A lone tryptophan stands out in the largely helical binding site of this target, a MarR family protein from Bacillota. The binder is an 88-residue helical minibinder.

Target sequence: MNKNSADYADEIIDLYSLLWDDFHKISFAQFKKYKFTAPQAMAVRQLKRTSYITLKELSEDLSLSKSTVSGIVDRLEKQCVVVREIPEDNRRTVRLSLSPEFIKDTDSTYIKKNCILDTIKNTDIKDIEKMIYGLEKFHTMLSANSKADKTNGDEEHY

Starting binder: SEEEELEDEARRVALSLPPPDKVQRALFKEIMRLDREIAEAEANGEEDDEDTLEKKRRKKFLTYVLIGLLAYEMIFLTDEEVEAANQQ

Predicted starting complex, target first:
Amino acid sequence: MNKNSADYADEIIDLYSLLWDDFHKISFAQFKKYKFTAPQAMAVRQLKRTSYITLKELSEDLSLSKSTVSGIVDRLEKQCVVVREIPEDNRRTVRLSLSPEFIKDTDSTYIKKNCILDTIKNTDIKDIEKMIYGLEKFHTMLSANSKADKTNGDEEHY
Amino acid sequence: SEEEELEDEARRVALSLPPPDKVQRALFKEIMRLDREIAEAEANGEEDDEDTLEKKRRKKFLTYVLIGLLAYEMIFLTDEEVEAANQQ
């Protein structure tokens, strides 16, 4: 049975959705390794958004007591997820940040590259080249459609 | 397995939600509410009641959703995209 253009569009959408899901699964698995509790996850999220904050500021953001947040931070520090710093110009204040190691381990480029390297290491070079060709062609076609839309808009002025 | 299926469903739910701060904080509040209710039930010897077991399963599911939202925000969104989402 011959496929029409709508059938091909459905296949492309399905493949894109599957690939998106695959990359998200890999990324989720990387975070799952840390076994964060919900309070720990919220602390990490807040430190990503606003780095170099005090325990008091974090406890206010989470609406948790300082003693509860102190325990959360202790556990995250043991996991090398959070670092405590004492500013040279204010030794009475401890500031909290995500560790460089955690930021590197959760970087999307790093995660995606390692996944792709593992996937293709046993793949025939000809199949890798076909994959690259298909992705480049699709990108070019989508980009040409965007330019065509601008050209059509300009032509309306005639 | 059942746990893997729960994780997959939670991850798919997280991918379908925009990551605004309000949604994540509401999710966190609900998780913490369930946590307190489970702790009270356990202190009363009710840890095996069907109601308590359902709360434990719901808390586990919502916690996986929260972790999925964290992963999505940290790995797939730029700081600019996070800020834009929080202003809506």

Each design is made from, and compared with, the parent sequence, meaning the best one so far. All structures, and all gains, losses and ties in binding, are computed rather than measured.

## Design 1

Is there any binding benefit from L66W and E73Y, both in binder helix 3?

Result: None. The pair is a large predicted liability. In the parent, Leu66 rests against target Ala38 and Met42, and Glu73 forms a salt bridge with target Arg49. The variant cannot be placed reliably on the target, so added bulk and lost charge are only possible explanations.

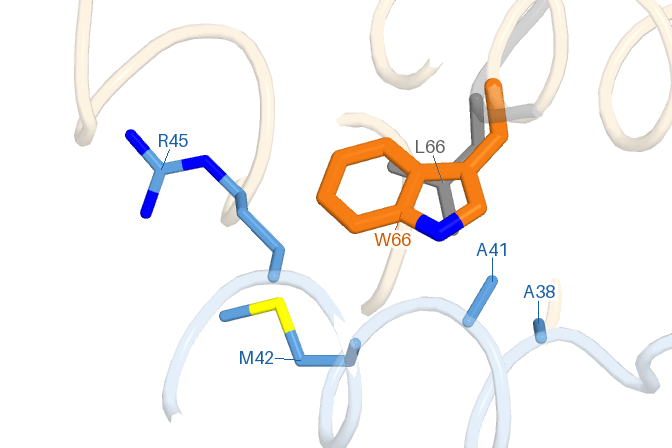
L66W with target Ala38, Ala41, Met42 and Arg45; close-ups show the old side chain in gray, the new in orange and target residues in blue. Only one of the repeated predictions is pictured each time, with dashes for its possible hydrogen bonds; the description keeps to bonds found in a majority of the models.

## Design 2

What's the binding verdict on R11Q, in helix 1?

Result: Indifferent, with no real change predicted. Arg11 pairs with target Asp21 and lies against His24, Lys25 and Phe28, whereas glutamine only grazes target Phe28. Relief of repulsion from target Lys25 may offset the lost contacts.

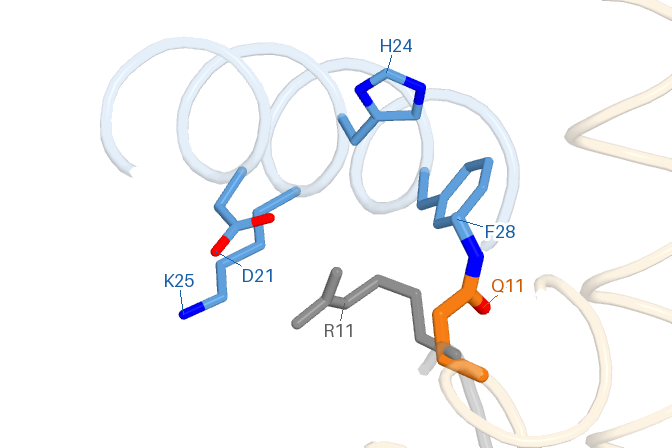
R11Q with target Asp21, His24, Lys25 and Phe28.

## Design 3

If we make R25K in helix 2, do we lose affinity?

Result: No, predicted affinity is kept. Arg25 hydrogen-bonds to the backbone of target Asp61 but sits near the like-charged target Arg45. Lysine makes no lasting contact, so attraction and repulsion may disappear together.

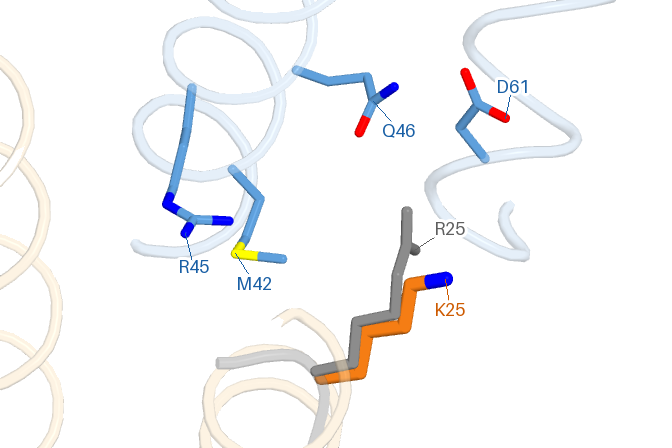
R25K with target Met42, Arg45 and Asp61.

## Design 4

Can D79A, in helix 4, be regarded as beneficial for engaging the target?

Result: No, it is predicted to be inconsequential. Alanine gives up the salt bridge from Asp79 to target Lys48. Such pairs often contribute little when water competes for the charges.

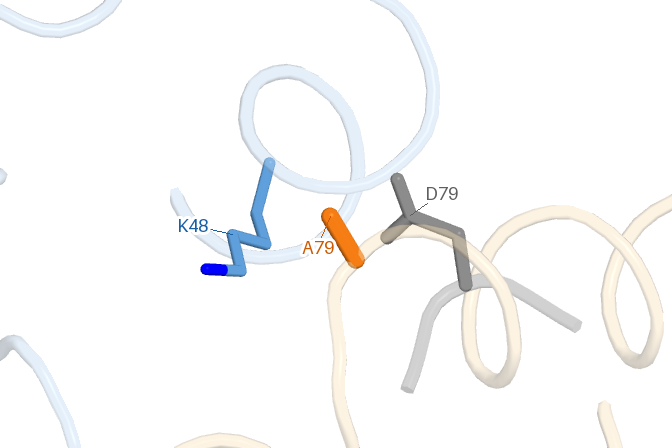
D79A with target Lys48.

## Design 5

Does binding benefit from F28S in helix 2 together with I75N in helix 3?

Result: No, the pair is a predicted liability. Binder Phe28 covers target Ala38, Pro39 and Met42, while serine reaches only Met42. Asn75 still engages target Ser108 but loses isoleucine's contacts with Ser27, Phe31 and Ile111. Poorer nonpolar packing probably explains the decline, though neither mutation is tested alone.

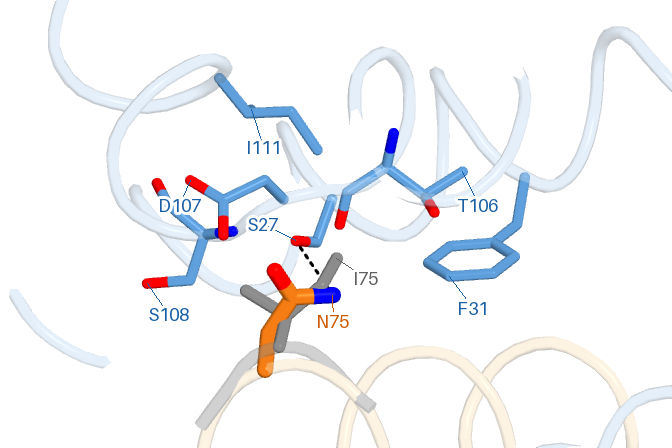
I75N with target Ser27, Phe31, Ser108 and Ile111.

## Design 6

What's the verdict on F76Y, in helix 3?

Result: Indifferent, as computed binding hardly moves. Phe76 touches target Trp20 and His24, and tyrosine retains only Trp20. The added hydroxyl appears tolerated but unhelpful.

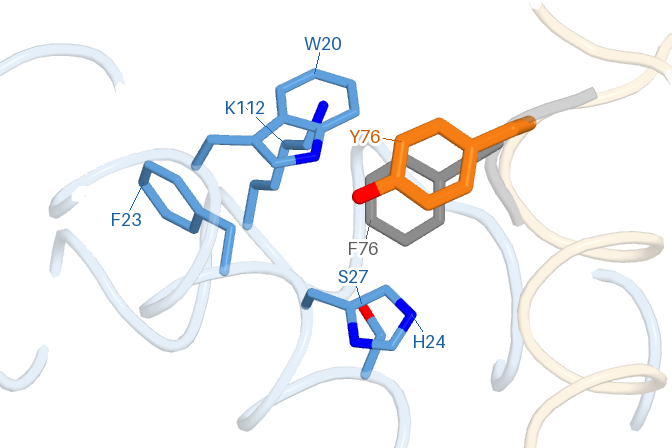
F76Y with target Trp20, Phe23 and His24.

## Design 7

Does making F28M in helix 2 cost affinity?

Result: No, modelled affinity holds. Methionine keeps the ring's contacts with target Ala38, Pro39 and Met42 and adds Leu64, although helix 3 loses some contact with target Phe31. This patch seems to accept a sizeable nonpolar side chain, aromatic or not.

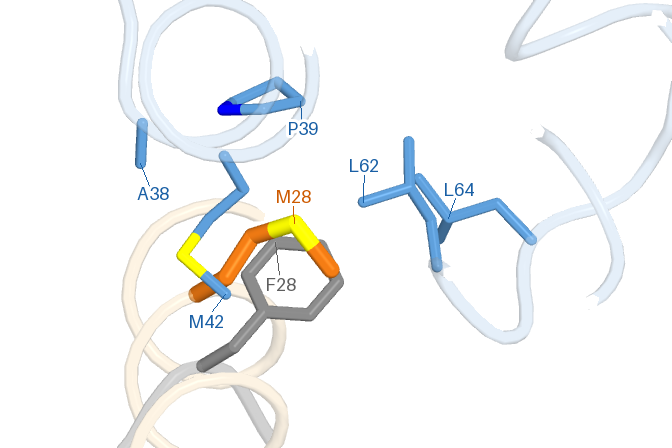
F28M with target Ala38, Pro39, Met42 and Leu64.

## Design 8

Is combining Q24F in helix 2 with G68Y in helix 3 beneficial for engagement?

Result: No, it is predicted to be severely detrimental. In the parent, Gln24 hydrogen-bonds to target Arg45, and Gly68 lightly touches target His24 and Phe28. No dependable bound arrangement emerges for the variant. Either new ring might crowd the interface, and this design cannot tell which.

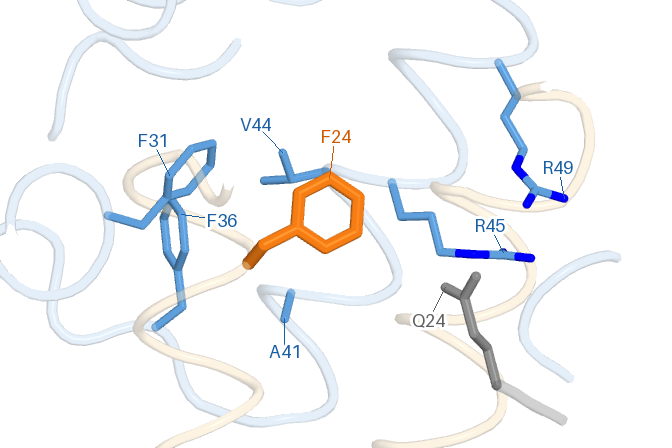
Q24F laid onto the parent's pose, with target Phe31, Ala41, Arg45 and Arg49.

## Design 9

Any binding benefit from Y72G and F76S, both in helix 3?

Result: No benefit and no harm are predicted. Ser76 merely brushes target Trp20, where phenylalanine leans on both Trp20 and His24. Position 72 only skims those residues, before and after. The rings may be dispensable, or new hydrogen bonds from binder Arg11 and Ala71 may compensate.

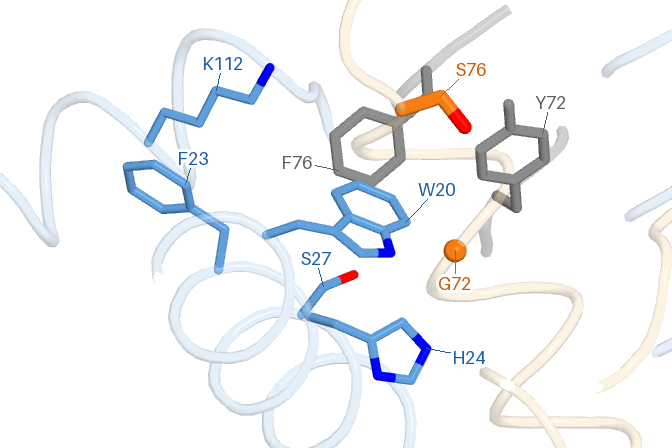
Y72G and F76S with target Trp20, Phe23 and His24.

## Design 10

What's the binding verdict on L70F, in helix 3?

Result: Indifferent, with similar binding expected. Leu70 nestles among target Phe31, Phe36, Ala41, Val44 and Arg45. Phenylalanine keeps Phe31, Val44 and Arg45, but binder Ala71 and Ile75 lose touch with target Phe31. The ring seems to rearrange packing without improving it.

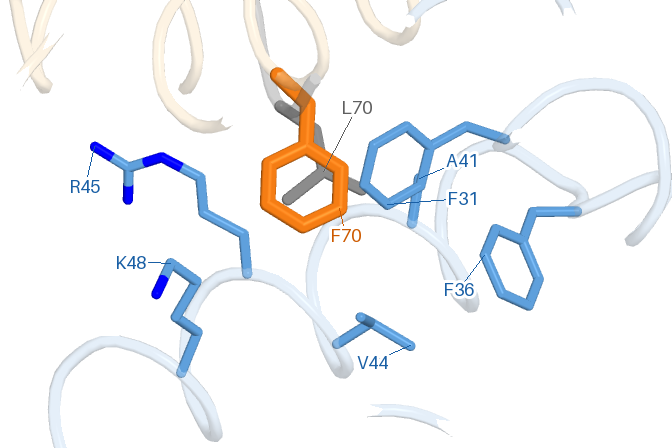
L70F with target Phe31, Phe36, Ala41, Val44 and Arg45.

## Design 11

If we make Q24F alone, do we lose affinity?

Result: No, we gain predicted affinity, and this becomes the parent sequence. Phe24 gives up glutamine's hydrogen bond but still lies against target Arg45 and now reaches Met42. A ring suits both methionine and arginine's long side chain, which probably outweighs that loss and the broken salt bridge between binder Glu73 and target Arg49. This points to G68Y, alone or in combination, as the problem in Design 8.

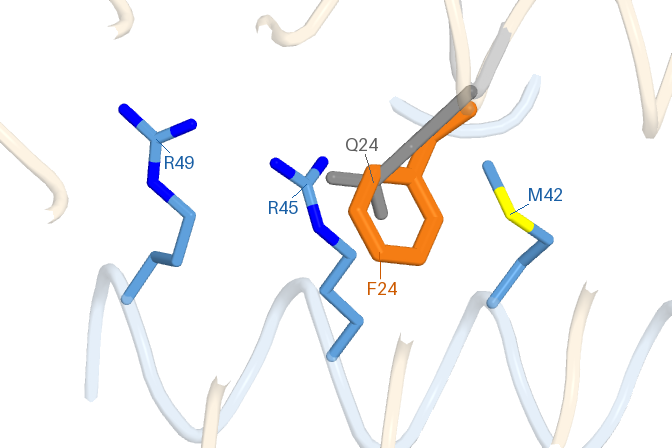
Q24F with target Met42, Arg45 and Arg49.

## Design 12

Can G68A with I75V, both in helix 3, be considered beneficial for engagement?

Result: Yes, the pair is beneficial in the model, and both join the parent sequence. Where glycine makes only glancing contact, Ala68 presses on target Phe28, and its backbone hydrogen-bonds to target His24. Val75 preserves contacts with target Ser27, Phe31 and Ser108. A methyl group may fill a gap too tight for tyrosine, but neither mutation can be credited separately.

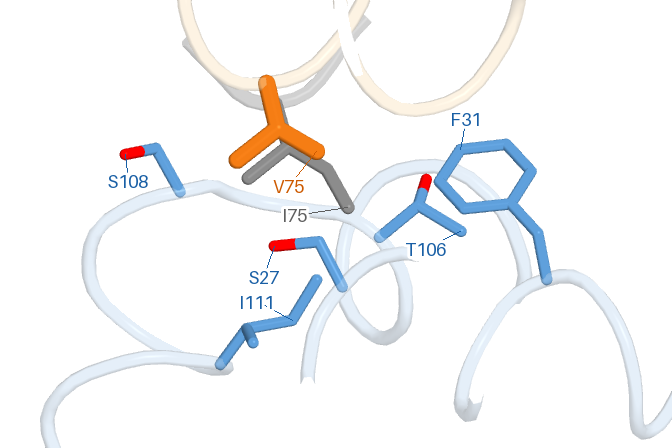
I75V with target Ser27, Phe31, Ser108 and Ile111.

## Design 13

Is there a binding benefit from P20S, in the loop before helix 2?

Result: Yes, a predicted benefit, and the mutation is carried forward. Proline and serine both just graze target Arg45, and binder Asp79 loses its salt bridge to target Lys48. The contacts do not explain the gain.

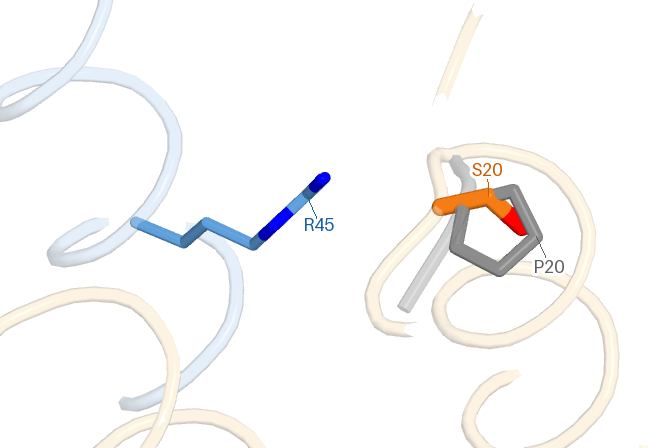
P20S with target Arg45.

## Design 14

What's the verdict on R11L in helix 1 plus E73K in helix 3?

Result: Indifferent, with predicted binding about level, so the parent sequence stays. Leu11 keeps the packing against target His24, Lys25 and Phe28 without arginine's polar bonds. Glu73 pairs with target Arg45 in this parent, whereas lysine scarcely reaches Arg45 or Arg49. Neither original salt bridge looks essential, though the mutations could offset each other.

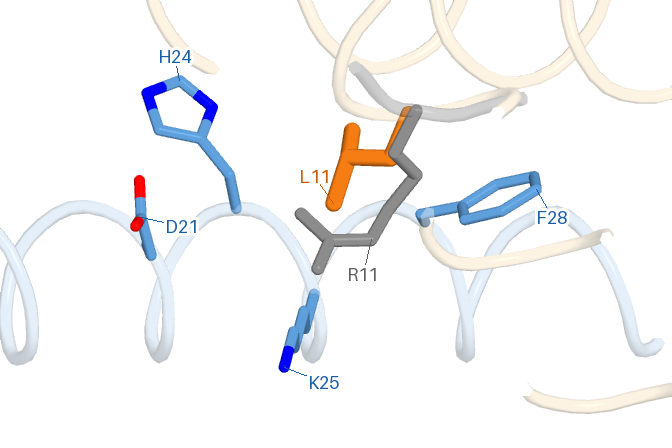
R11L with target Asp21, His24, Lys25 and Phe28.

## Design 15

Does affinity fall if we make E7D in helix 1?

Result: No, computed affinity is kept, and the parent sequence stands. The shorter acid still touches target Phe28 and pairs with target Lys32, so either length seems to serve.

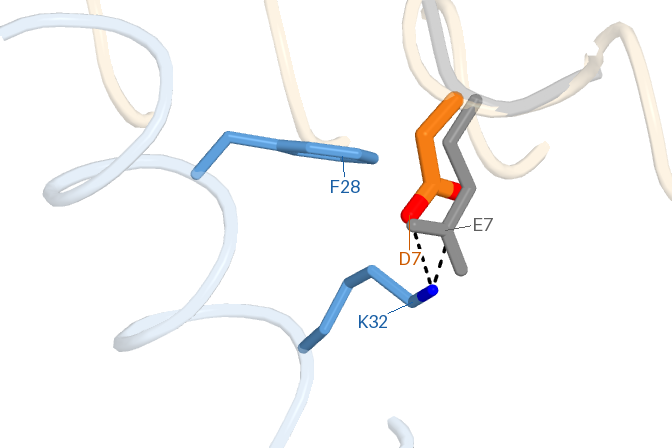
E7D with target Phe28 and Lys32.

## Design 16

Is I31V, in helix 2, beneficial for engaging the target?

Result: No, its predicted effect is inconsequential, and it is not retained. Both side chains rest on target Ala38, suggesting that isoleucine's extra carbon adds little.

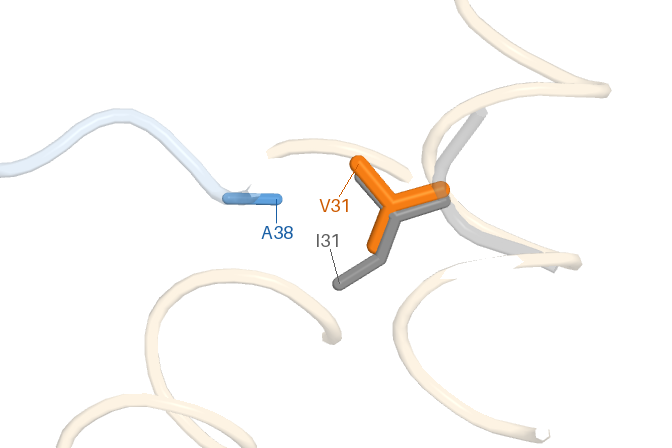
I31V with target Ala38.

## The overall best

Design 13, carrying P20S, Q24F, G68A and I75V, is predicted to bind far better than the start, and its interface is modelled with confidence.

Final binder: SEEEELEDEARRVALSLPPSDKVFRALFKEIMRLDREIAEAEANGEEDDEDTLEKKRRKKFLTYVLIALLAYEMVFLTDEEVEAANQQ

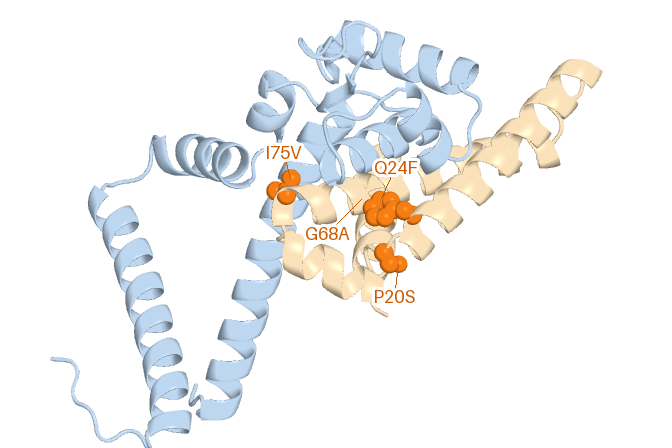
The final complex, with the target pale blue, the binder pale orange and the side chains that differ from the start as orange spheres.

## What this target wants

The predictions favor nonpolar packing from binder helices 2 and 3. On helix 2, they prefer phenylalanine to glutamine at position 24, against target Met42 and Arg45. Position 28 takes phenylalanine or methionine over target Ala38, Pro39 and Met42.

On helix 3, leucine or phenylalanine at 70 and a branched nonpolar residue at 75 meet target Phe31. Valine at 75 is favored together with a small alanine at 68, facing target Phe28. Serine is preferred to proline at loop position 20, for unclear reasons.

The polar contacts of binder positions 11, 25 and 79 look replaceable, as do the rings at 72 and 76 near the target's tryptophan. The warnings all come from paired mutations: the predictions argue against tyrosine at 68, tryptophan at 66 combined with tyrosine at 73, and small polar residues at both 28 and 75.